Shaping a minibinder for a NUDIX protein

An arginine on a target loop stands out at this site, meeting acidic, aromatic and basic side chains of the starting binder. The target is a NUDIX domain-containing protein from Alphaproteobacteria, and the binder is a 71-residue minibinder. All structures and binding effects here are computed, not measured.

Target sequence: MTLGARGIVENESGEVLLVRHTYTRGLYLPGGGVERGETVMQALIRELAEEAGVRPHSDPEMVGIYSNHRVFRNDHVVLFRIPAGGWRECETDCAGEISEALWVNPLFPPGDATPGTKRRLAEVFAGGPNDGHW

Starting binder: GLSEAEIRERLIELGMALLPQYPDFSDEEEFEFALDETIYIMVRKGLMRPDRRIPQDERESIRVEVLRRMQ

A model of the two together, with the target as the first chain:
């Protein structure tokens, strides 16, 4: 079983942060796998710093838990929300291999945002459905 | 680690699982986005190195096989 943590990072303009990796062209919510010995919150905080240069200074709000099993067996994702004013910038870690970070309107995400990214943004900001799948 | 043949088979399997989420998966550009998501998953799961490049002829070969299996 694998578990991931992802974060919706919001700015004062109502935009959210998406990231692009150097080895693929899609846009993703920042995040990654929970490692041995980490809590889900520790993994989220580590990944936000590494990939996005974001350090929460108040606890992120858990949005939900989603199964990704249709794509990768026994894979689950925990989604968090980090409101504007609840974080500060920090130095990114290049080991994450991020080529681009974009602030986007969550109601009109870019066409190259992945389907899972689009579904979660629609759920949180536009009343879109939650059927328990990522 | 996985052999090159095992990596190819996992990319095909993941491609088949992901492709239905892309609304026009018969379109070549849509397939390229789906394949990139399979690569992302392979890398994030530690099944493939991030510096492993998949040449365009191999990408096309994977596309043909995914579409063949989904018929």
């Amino acid at each position: 079983m694998t578990l991931g943590a992802r974060g919706i990072v919001e700015n004062e303009s109502g935009e959210v942060l998406l990231v692009r990796h150097t080895y693929t062209r899609g846009l993703y919510l920042p995040g990654g796998g929970v490692e041995r010995g980490e809590t889900v919150m520790q993994a989220l905080i580590r990944e936000l710093a590494e990939e996005a240069g974001v350090r929460p200074h108040s606890d992120p709000e858990m949005v939900g838990i989603y199964s990704n099993h249709r794509v990768f067996r026994n894979d689950h994702v925990v989604l968090f929300r980090i409101p504007a004013g609840g974080w500060r910038e920090c130095e990114t870690d290049c080991a994450g291999e991020i080529s681009e970070a974009l602030w986007v309107n969550p109601l009109f995400p870019p066409g190259d945002a992945t389907p899972g990214t689009k579904r979660r943004l629609a759920e949180v900001f536009a009343g879109g459905p939650n059927d328990g799948h990522w | 680690g996985l052999s090159e043949a095992e990596i190819r088979e996992r990319l095909i399997e993941l491609g088949m699982a992901l492709l239905p989420q892309y609304p026009d998966f018969s379109d070549e550009e849509e397939f390229e986005f789906a394949l990139d998501e399979t690569i992302y998953i392979m890398v994030r799961k530690g099944l493939m190195r991030p510096d492993r490049r998949i040449p365009q002829d191999e990408r096309e070969s994977i596309r043909v096989e995914v579409l063949r299996r989904m018929q």

Each variant makes replacements in the template, the best binder so far, and they are carried forward only where stated.

Problem: Binder Phe33, in helix 2, rests against target Arg25 and Asp112. What does p.Phe33Leu do?

Solution: It is predicted to improve binding and joins the template. Leucine keeps both partners, so the contacts alone do not explain the gain.

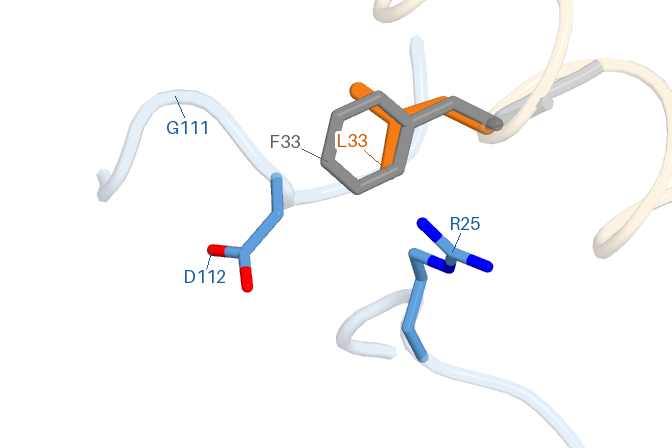
Replacement p.Phe33Leu, with the old side chain gray, the new one orange, and target Arg25, Gly111 and Asp112 blue. In every panel, a dashed line is a polar contact in that particular model; the text follows the consensus of the predictions, so the two can differ.

Problem: Binder Asp36, in helix 2, touches target Thr24 and holds Arg25 through packing, a salt bridge and a backbone hydrogen bond. How does p.Asp36Lys fare?

Solution: It is predicted to impair binding greatly, and no reliable complex emerges. Lysine probably turns attraction to the arginine into repulsion.

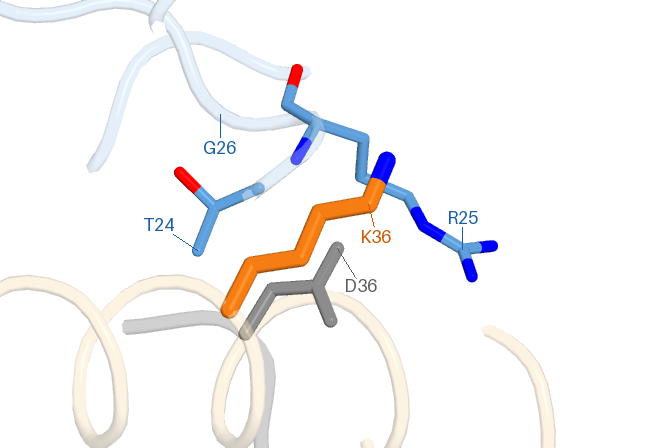
Variant p.Asp36Lys laid onto the earlier design's pose, beside target Thr24, Arg25 and Gly26.

Problem: Binder Glu37, in helix 2, lies against target Thr114. What follows from p.Glu37Ile?

Solution: Predicted binding is severely impaired, and the binder cannot be placed with confidence. A branched, nonpolar side chain may suit this polar neighbour poorly.

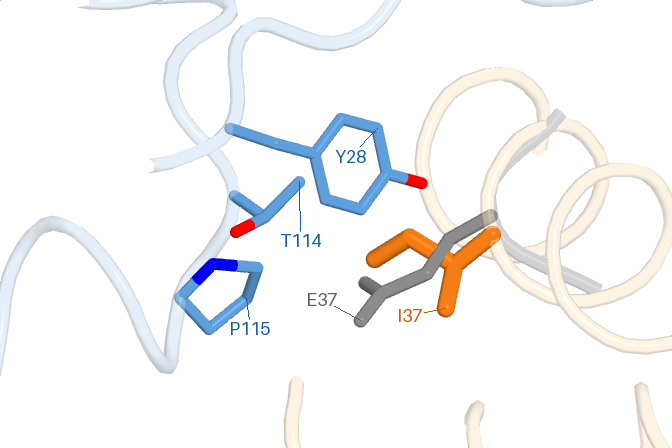
Replacement p.Glu37Ile near target Tyr28, Thr114 and Pro115.

Problem: Binder Lys45, in helix 2, hydrogen-bonds to target Thr2, touches Phe72 and forms a salt bridge with Asp75. What about p.Lys45Leu?

Solution: This is predicted to impair binding. Leucine keeps only target Phe72, which binder Ile41 and Leu47 lose, while binder Ala17 reaches target Val71. The missing polar bonds are a likely cause.

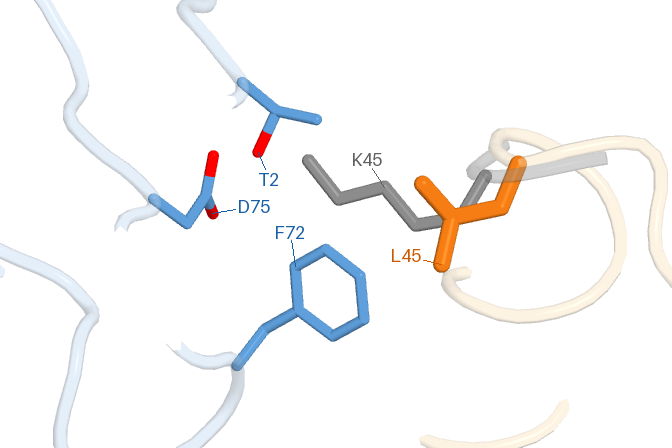
Replacement p.Lys45Leu with target Thr2, Phe72 and Asp75.

Problem: How does p.Lys45Val do in place of that same lysine?

Solution: It too is predicted to impair binding. Valine touches target Thr2 and Phe72 without polar bonds, again suggesting that the charged tip matters. Binder Leu14 shifts from target Val71 to Phe72. Binder Arg44 loses its hydrogen bonds, meets target Gly32 and nears the like-charged Arg6.

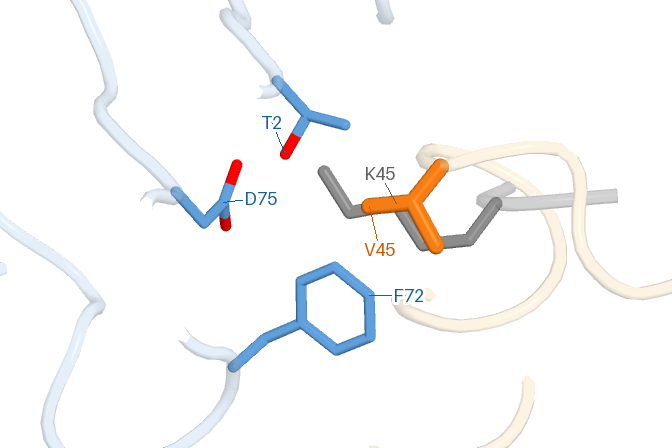
Replacement p.Lys45Val with target Thr2, Phe72 and Asp75.

Problem: In binder helix 1, Arg10 has no lasting contact and Leu14 touches target Val71, while binder Glu37 meets target Thr114. What does p.Arg10Lys/p.Leu14Ala/p.Glu37Leu bring?

Solution: The set is predicted to impair binding sharply, leaving no dependable arrangement. Losing the glutamate was already costly with isoleucine, but the blame here cannot be divided.

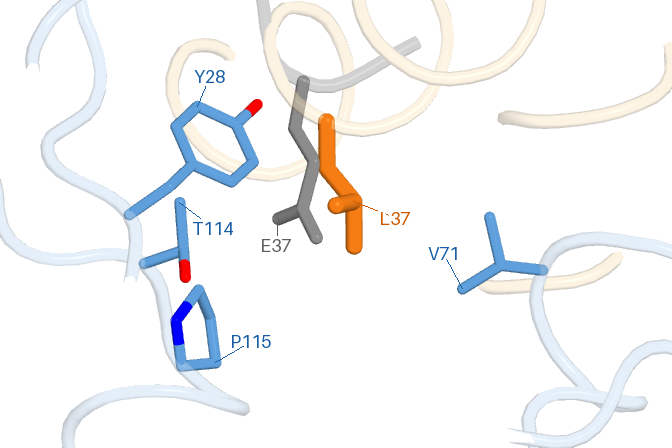
Replacement p.Glu37Leu with target Tyr28, Val71, Thr114 and Pro115.

Problem: Binder Asp51 sits in a loop without a regular target partner. What happens with p.Asp51Asn?

Solution: Predicted binding is about the same, and the template stands. Asparagine finds no partner either, presumably making the charge unimportant.

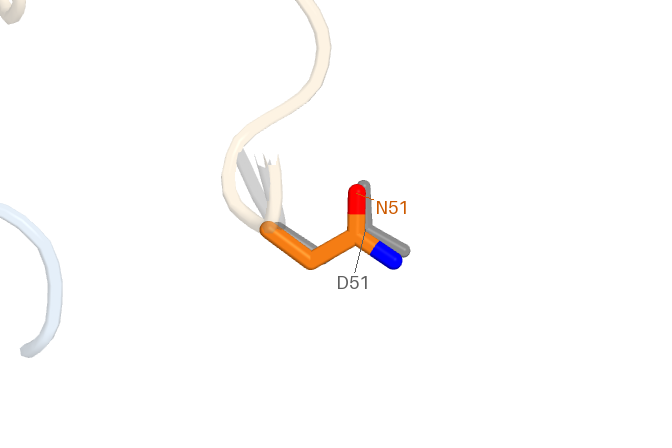
Replacement p.Asp51Asn, with no target residue near enough to draw.

Problem: Binder Arg44, in helix 2, forms salt bridges with target Glu47 and Glu51 and hydrogen bonds with His21 and the Gly31 backbone. How does p.Arg44His fare?

Solution: Histidine is predicted to impair binding. It trades that network for a hydrogen bond to target Tyr23, probably being too short and too weakly charged for the glutamates.

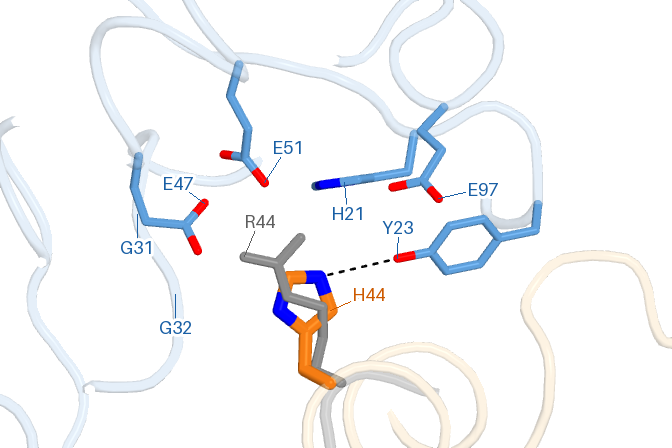
Replacement p.Arg44His among target residues including His21, Tyr23, Gly31, Glu47 and Glu51.

Problem: Binder Glu32, in helix 2, forms a salt bridge with target Arg25. What does p.Glu32Asp do?

Solution: Modelled binding is essentially unchanged. The shorter aspartate only grazes the arginine, suggesting that this bridge contributes little.

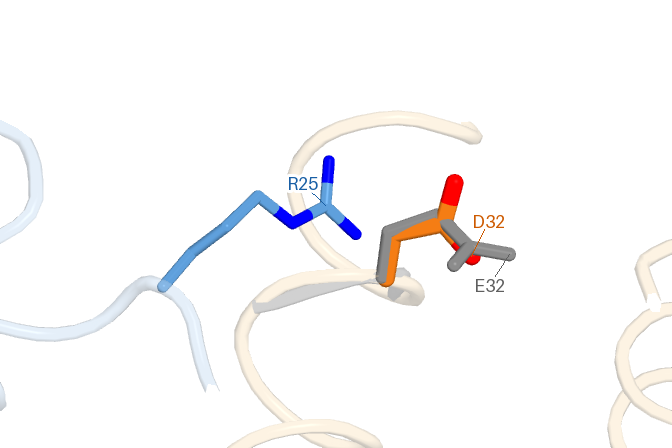
Replacement p.Glu32Asp beside target Arg25.

Problem: Binder Gln21, in helix 1, touches target Pro115 and hydrogen-bonds to Arg119. In helix 2, binder Tyr40 hydrogen-bonds to target Arg6 and lies against His21 and Tyr28, while binder Val43 meets target Tyr23. What comes of p.Gln21Asp/p.Tyr40Phe/p.Val43Ile?

Solution: The variant is predicted to impair binding. Their packing persists, aspartate forms a salt bridge with target Arg119, and phenylalanine gains target Tyr23 but loses the Arg6 bond. The missing hydroxyl may matter, though no replacement is isolated.

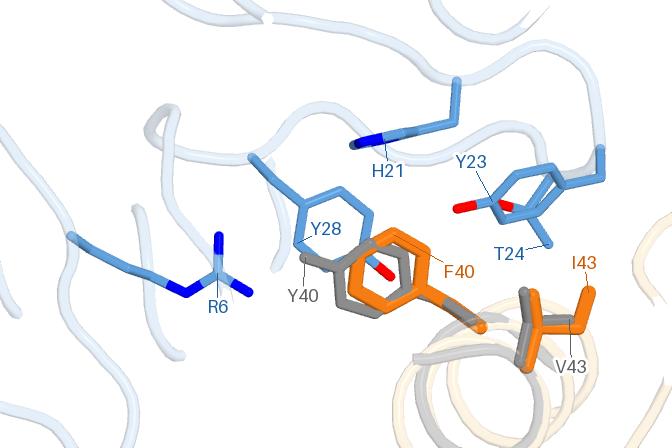
Replacements p.Tyr40Phe/p.Val43Ile with target Arg6, His21, Tyr23, Thr24 and Tyr28.

Problem: Binder Leu18, in helix 1, presses against target Val71. What is the effect of p.Leu18Ala?

Solution: It is predicted to impair binding greatly. Alanine scarcely reaches the valine, and new contacts from binder Leu14 to target Phe72 and binder Ile41 to target Val71 apparently cannot replace the lost hydrophobic bulk.

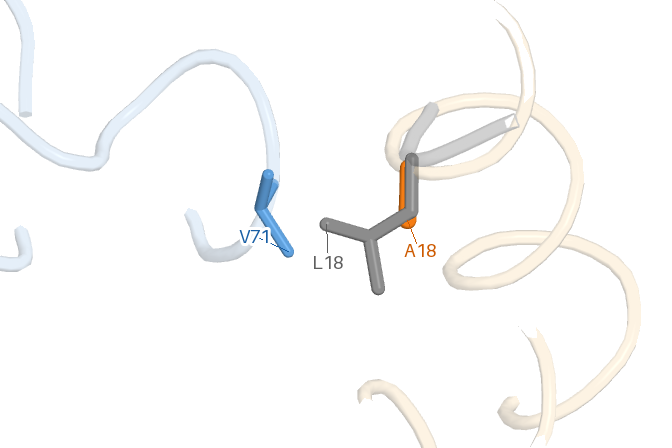
Replacement p.Leu18Ala beside target Val71.

Problem: Binder Arg10 has no persistent target contact. What does p.Arg10Lys do alone?

Solution: Predicted binding holds level. Lysine also stays unengaged, which points to the other replacements in the earlier variant containing it.

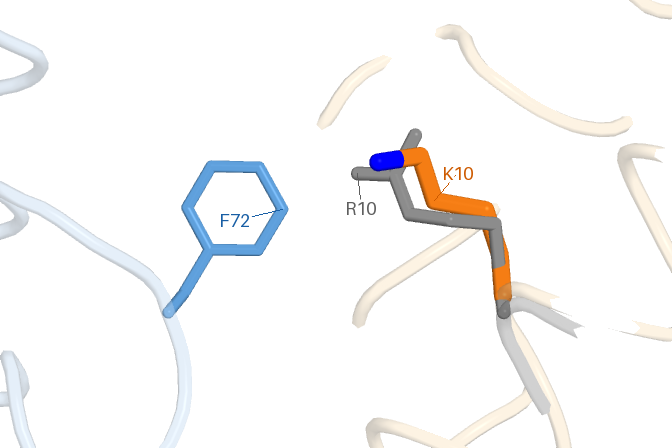
Replacement p.Arg10Lys with target Phe72.

Problem: Binder Leu18 meets target Val71, binder loop residue Tyr22 meets target Pro115, and binder Arg44 bonds with target His21, Gly31, Glu47 and Glu51. What about p.Leu18Met/p.Tyr22Ala/p.Arg44Lys?

Solution: Together they are predicted to impair binding severely. No trustworthy placement results, perhaps because several separate footholds change at once.

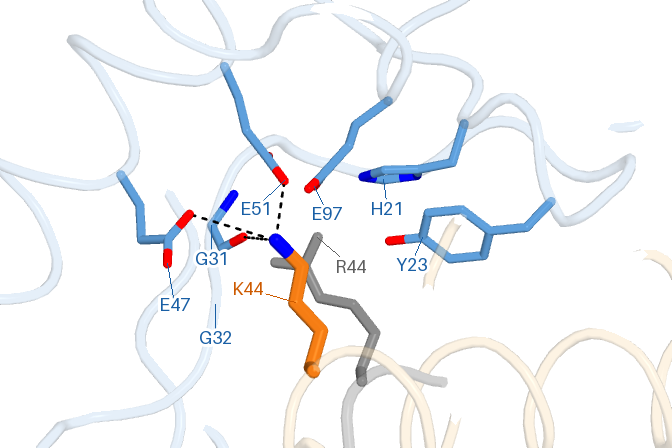
Replacement p.Arg44Lys among target residues including His21, Gly31, Glu47 and Glu51.

Problem: Binder Leu14 rests on target Val71. How does p.Leu14Tyr compare?

Solution: Tyrosine is predicted to impair binding. It moves to target Phe72 as binder Ala17 meets target Val71, so the rigid ring may not fit the space leucine fills.

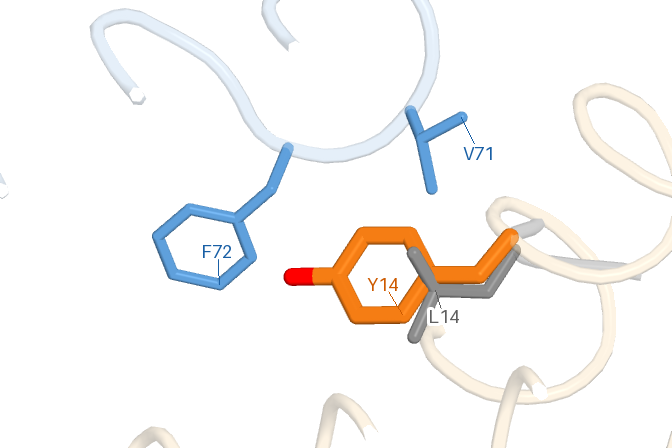
Replacement p.Leu14Tyr with target Val71 and Phe72.

Problem: Binder Tyr22, Glu32 and Val43 engage target Pro115, Arg25 and Tyr23, respectively. What follows from p.Tyr22Lys/p.Glu32Ser/p.Val43Ala?

Solution: Computed binding is greatly impaired, and the binder's position becomes uncertain. Reduced packing and a lost negative charge could both contribute.

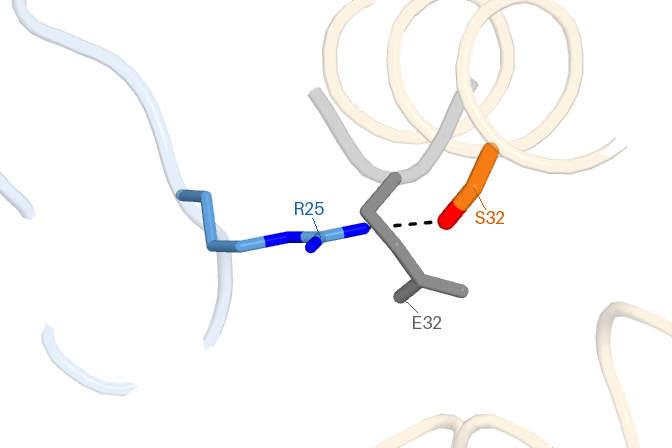
Replacement p.Glu32Ser beside target Arg25.

Problem: Binder Leu14 touches target Val71, while binder loop residues Phe25 and Arg49 lack stable target contacts. What does p.Leu14Met/p.Phe25Pro/p.Arg49Ser do?

Solution: It is predicted to improve binding and becomes the template. Methionine keeps target Val71, binder Ala17 joins it, and both loop positions stay unengaged. Flexible methionine may settle helix 1, or proline may stiffen its loop, but no single replacement can be credited.

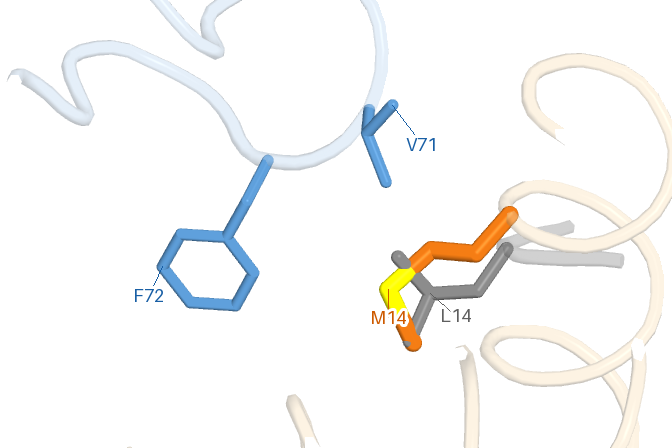
Replacement p.Leu14Met with target Val71 and Phe72.

Problem: Binder Arg10 now brushes target Phe72, and binder Ile41 and Val43, in helix 2, lie against target Phe72 and Tyr23, respectively. How does p.Arg10Leu/p.Ile41Leu/p.Val43Lys fare?

Solution: It is predicted to impair binding sharply. Binder Leu10 has no lasting partner, and Leu41 only skims target Asn68 and Val71. Binder Lys43 keeps target Tyr23, but binder Ile39 and Pro50 lose target Thr24 and Tyr23, respectively. Looser packing across the interface is a plausible cause.

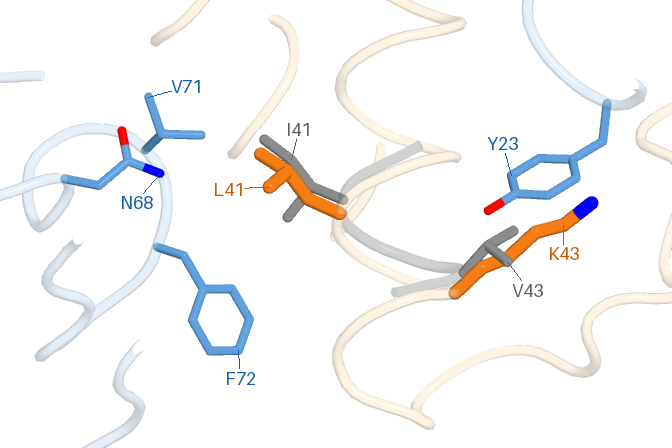
Replacements p.Ile41Leu/p.Val43Lys with target Tyr23, Asn68, Val71 and Phe72.

The best design overall carries p.Leu14Met/p.Phe25Pro/p.Phe33Leu/p.Arg49Ser. It is predicted to bind better than the starting design, with a confidently modelled interface.

Final binder: GLSEAEIRERLIEMGMALLPQYPDPSDEEEFELALDETIYIMVRKGLMSPDRRIPQDERESIRVEVLRRMQ

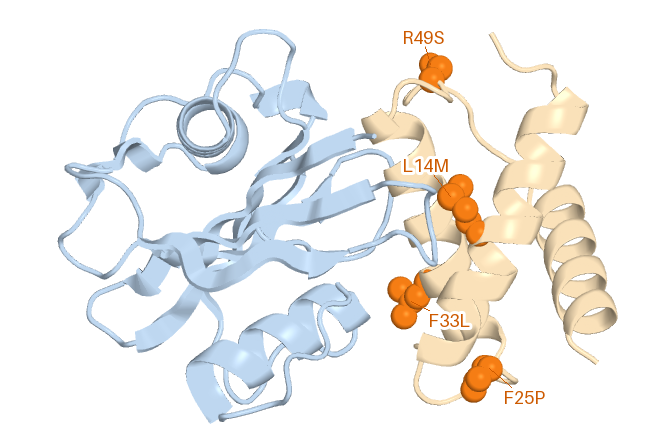
The whole final complex, with the target pale blue, the binder pale orange and side chains that differ from the start as orange spheres.

The predictions favor a binder whose helix 2 keeps its charged anchors: Asp36 for target Arg25, Glu37 beside target Thr114, Arg44 for target Glu47 and Glu51, and Lys45 for target Asp75. Leucine is preferred to phenylalanine at binder position 33. In helix 1, they favor nonpolar bulk against target Val71, supplied by binder Leu18 and by methionine or leucine at position 14.

Binder Tyr22, Tyr40, Ile41 and Val43 also seem worth keeping, though that evidence comes only from combined replacements. Conservative changes at binder positions 10, 32 and 51 make little predicted difference. The changes to avoid are reversing or removing the anchors' charges, shrinking Leu18 to alanine and placing tyrosine at position 14.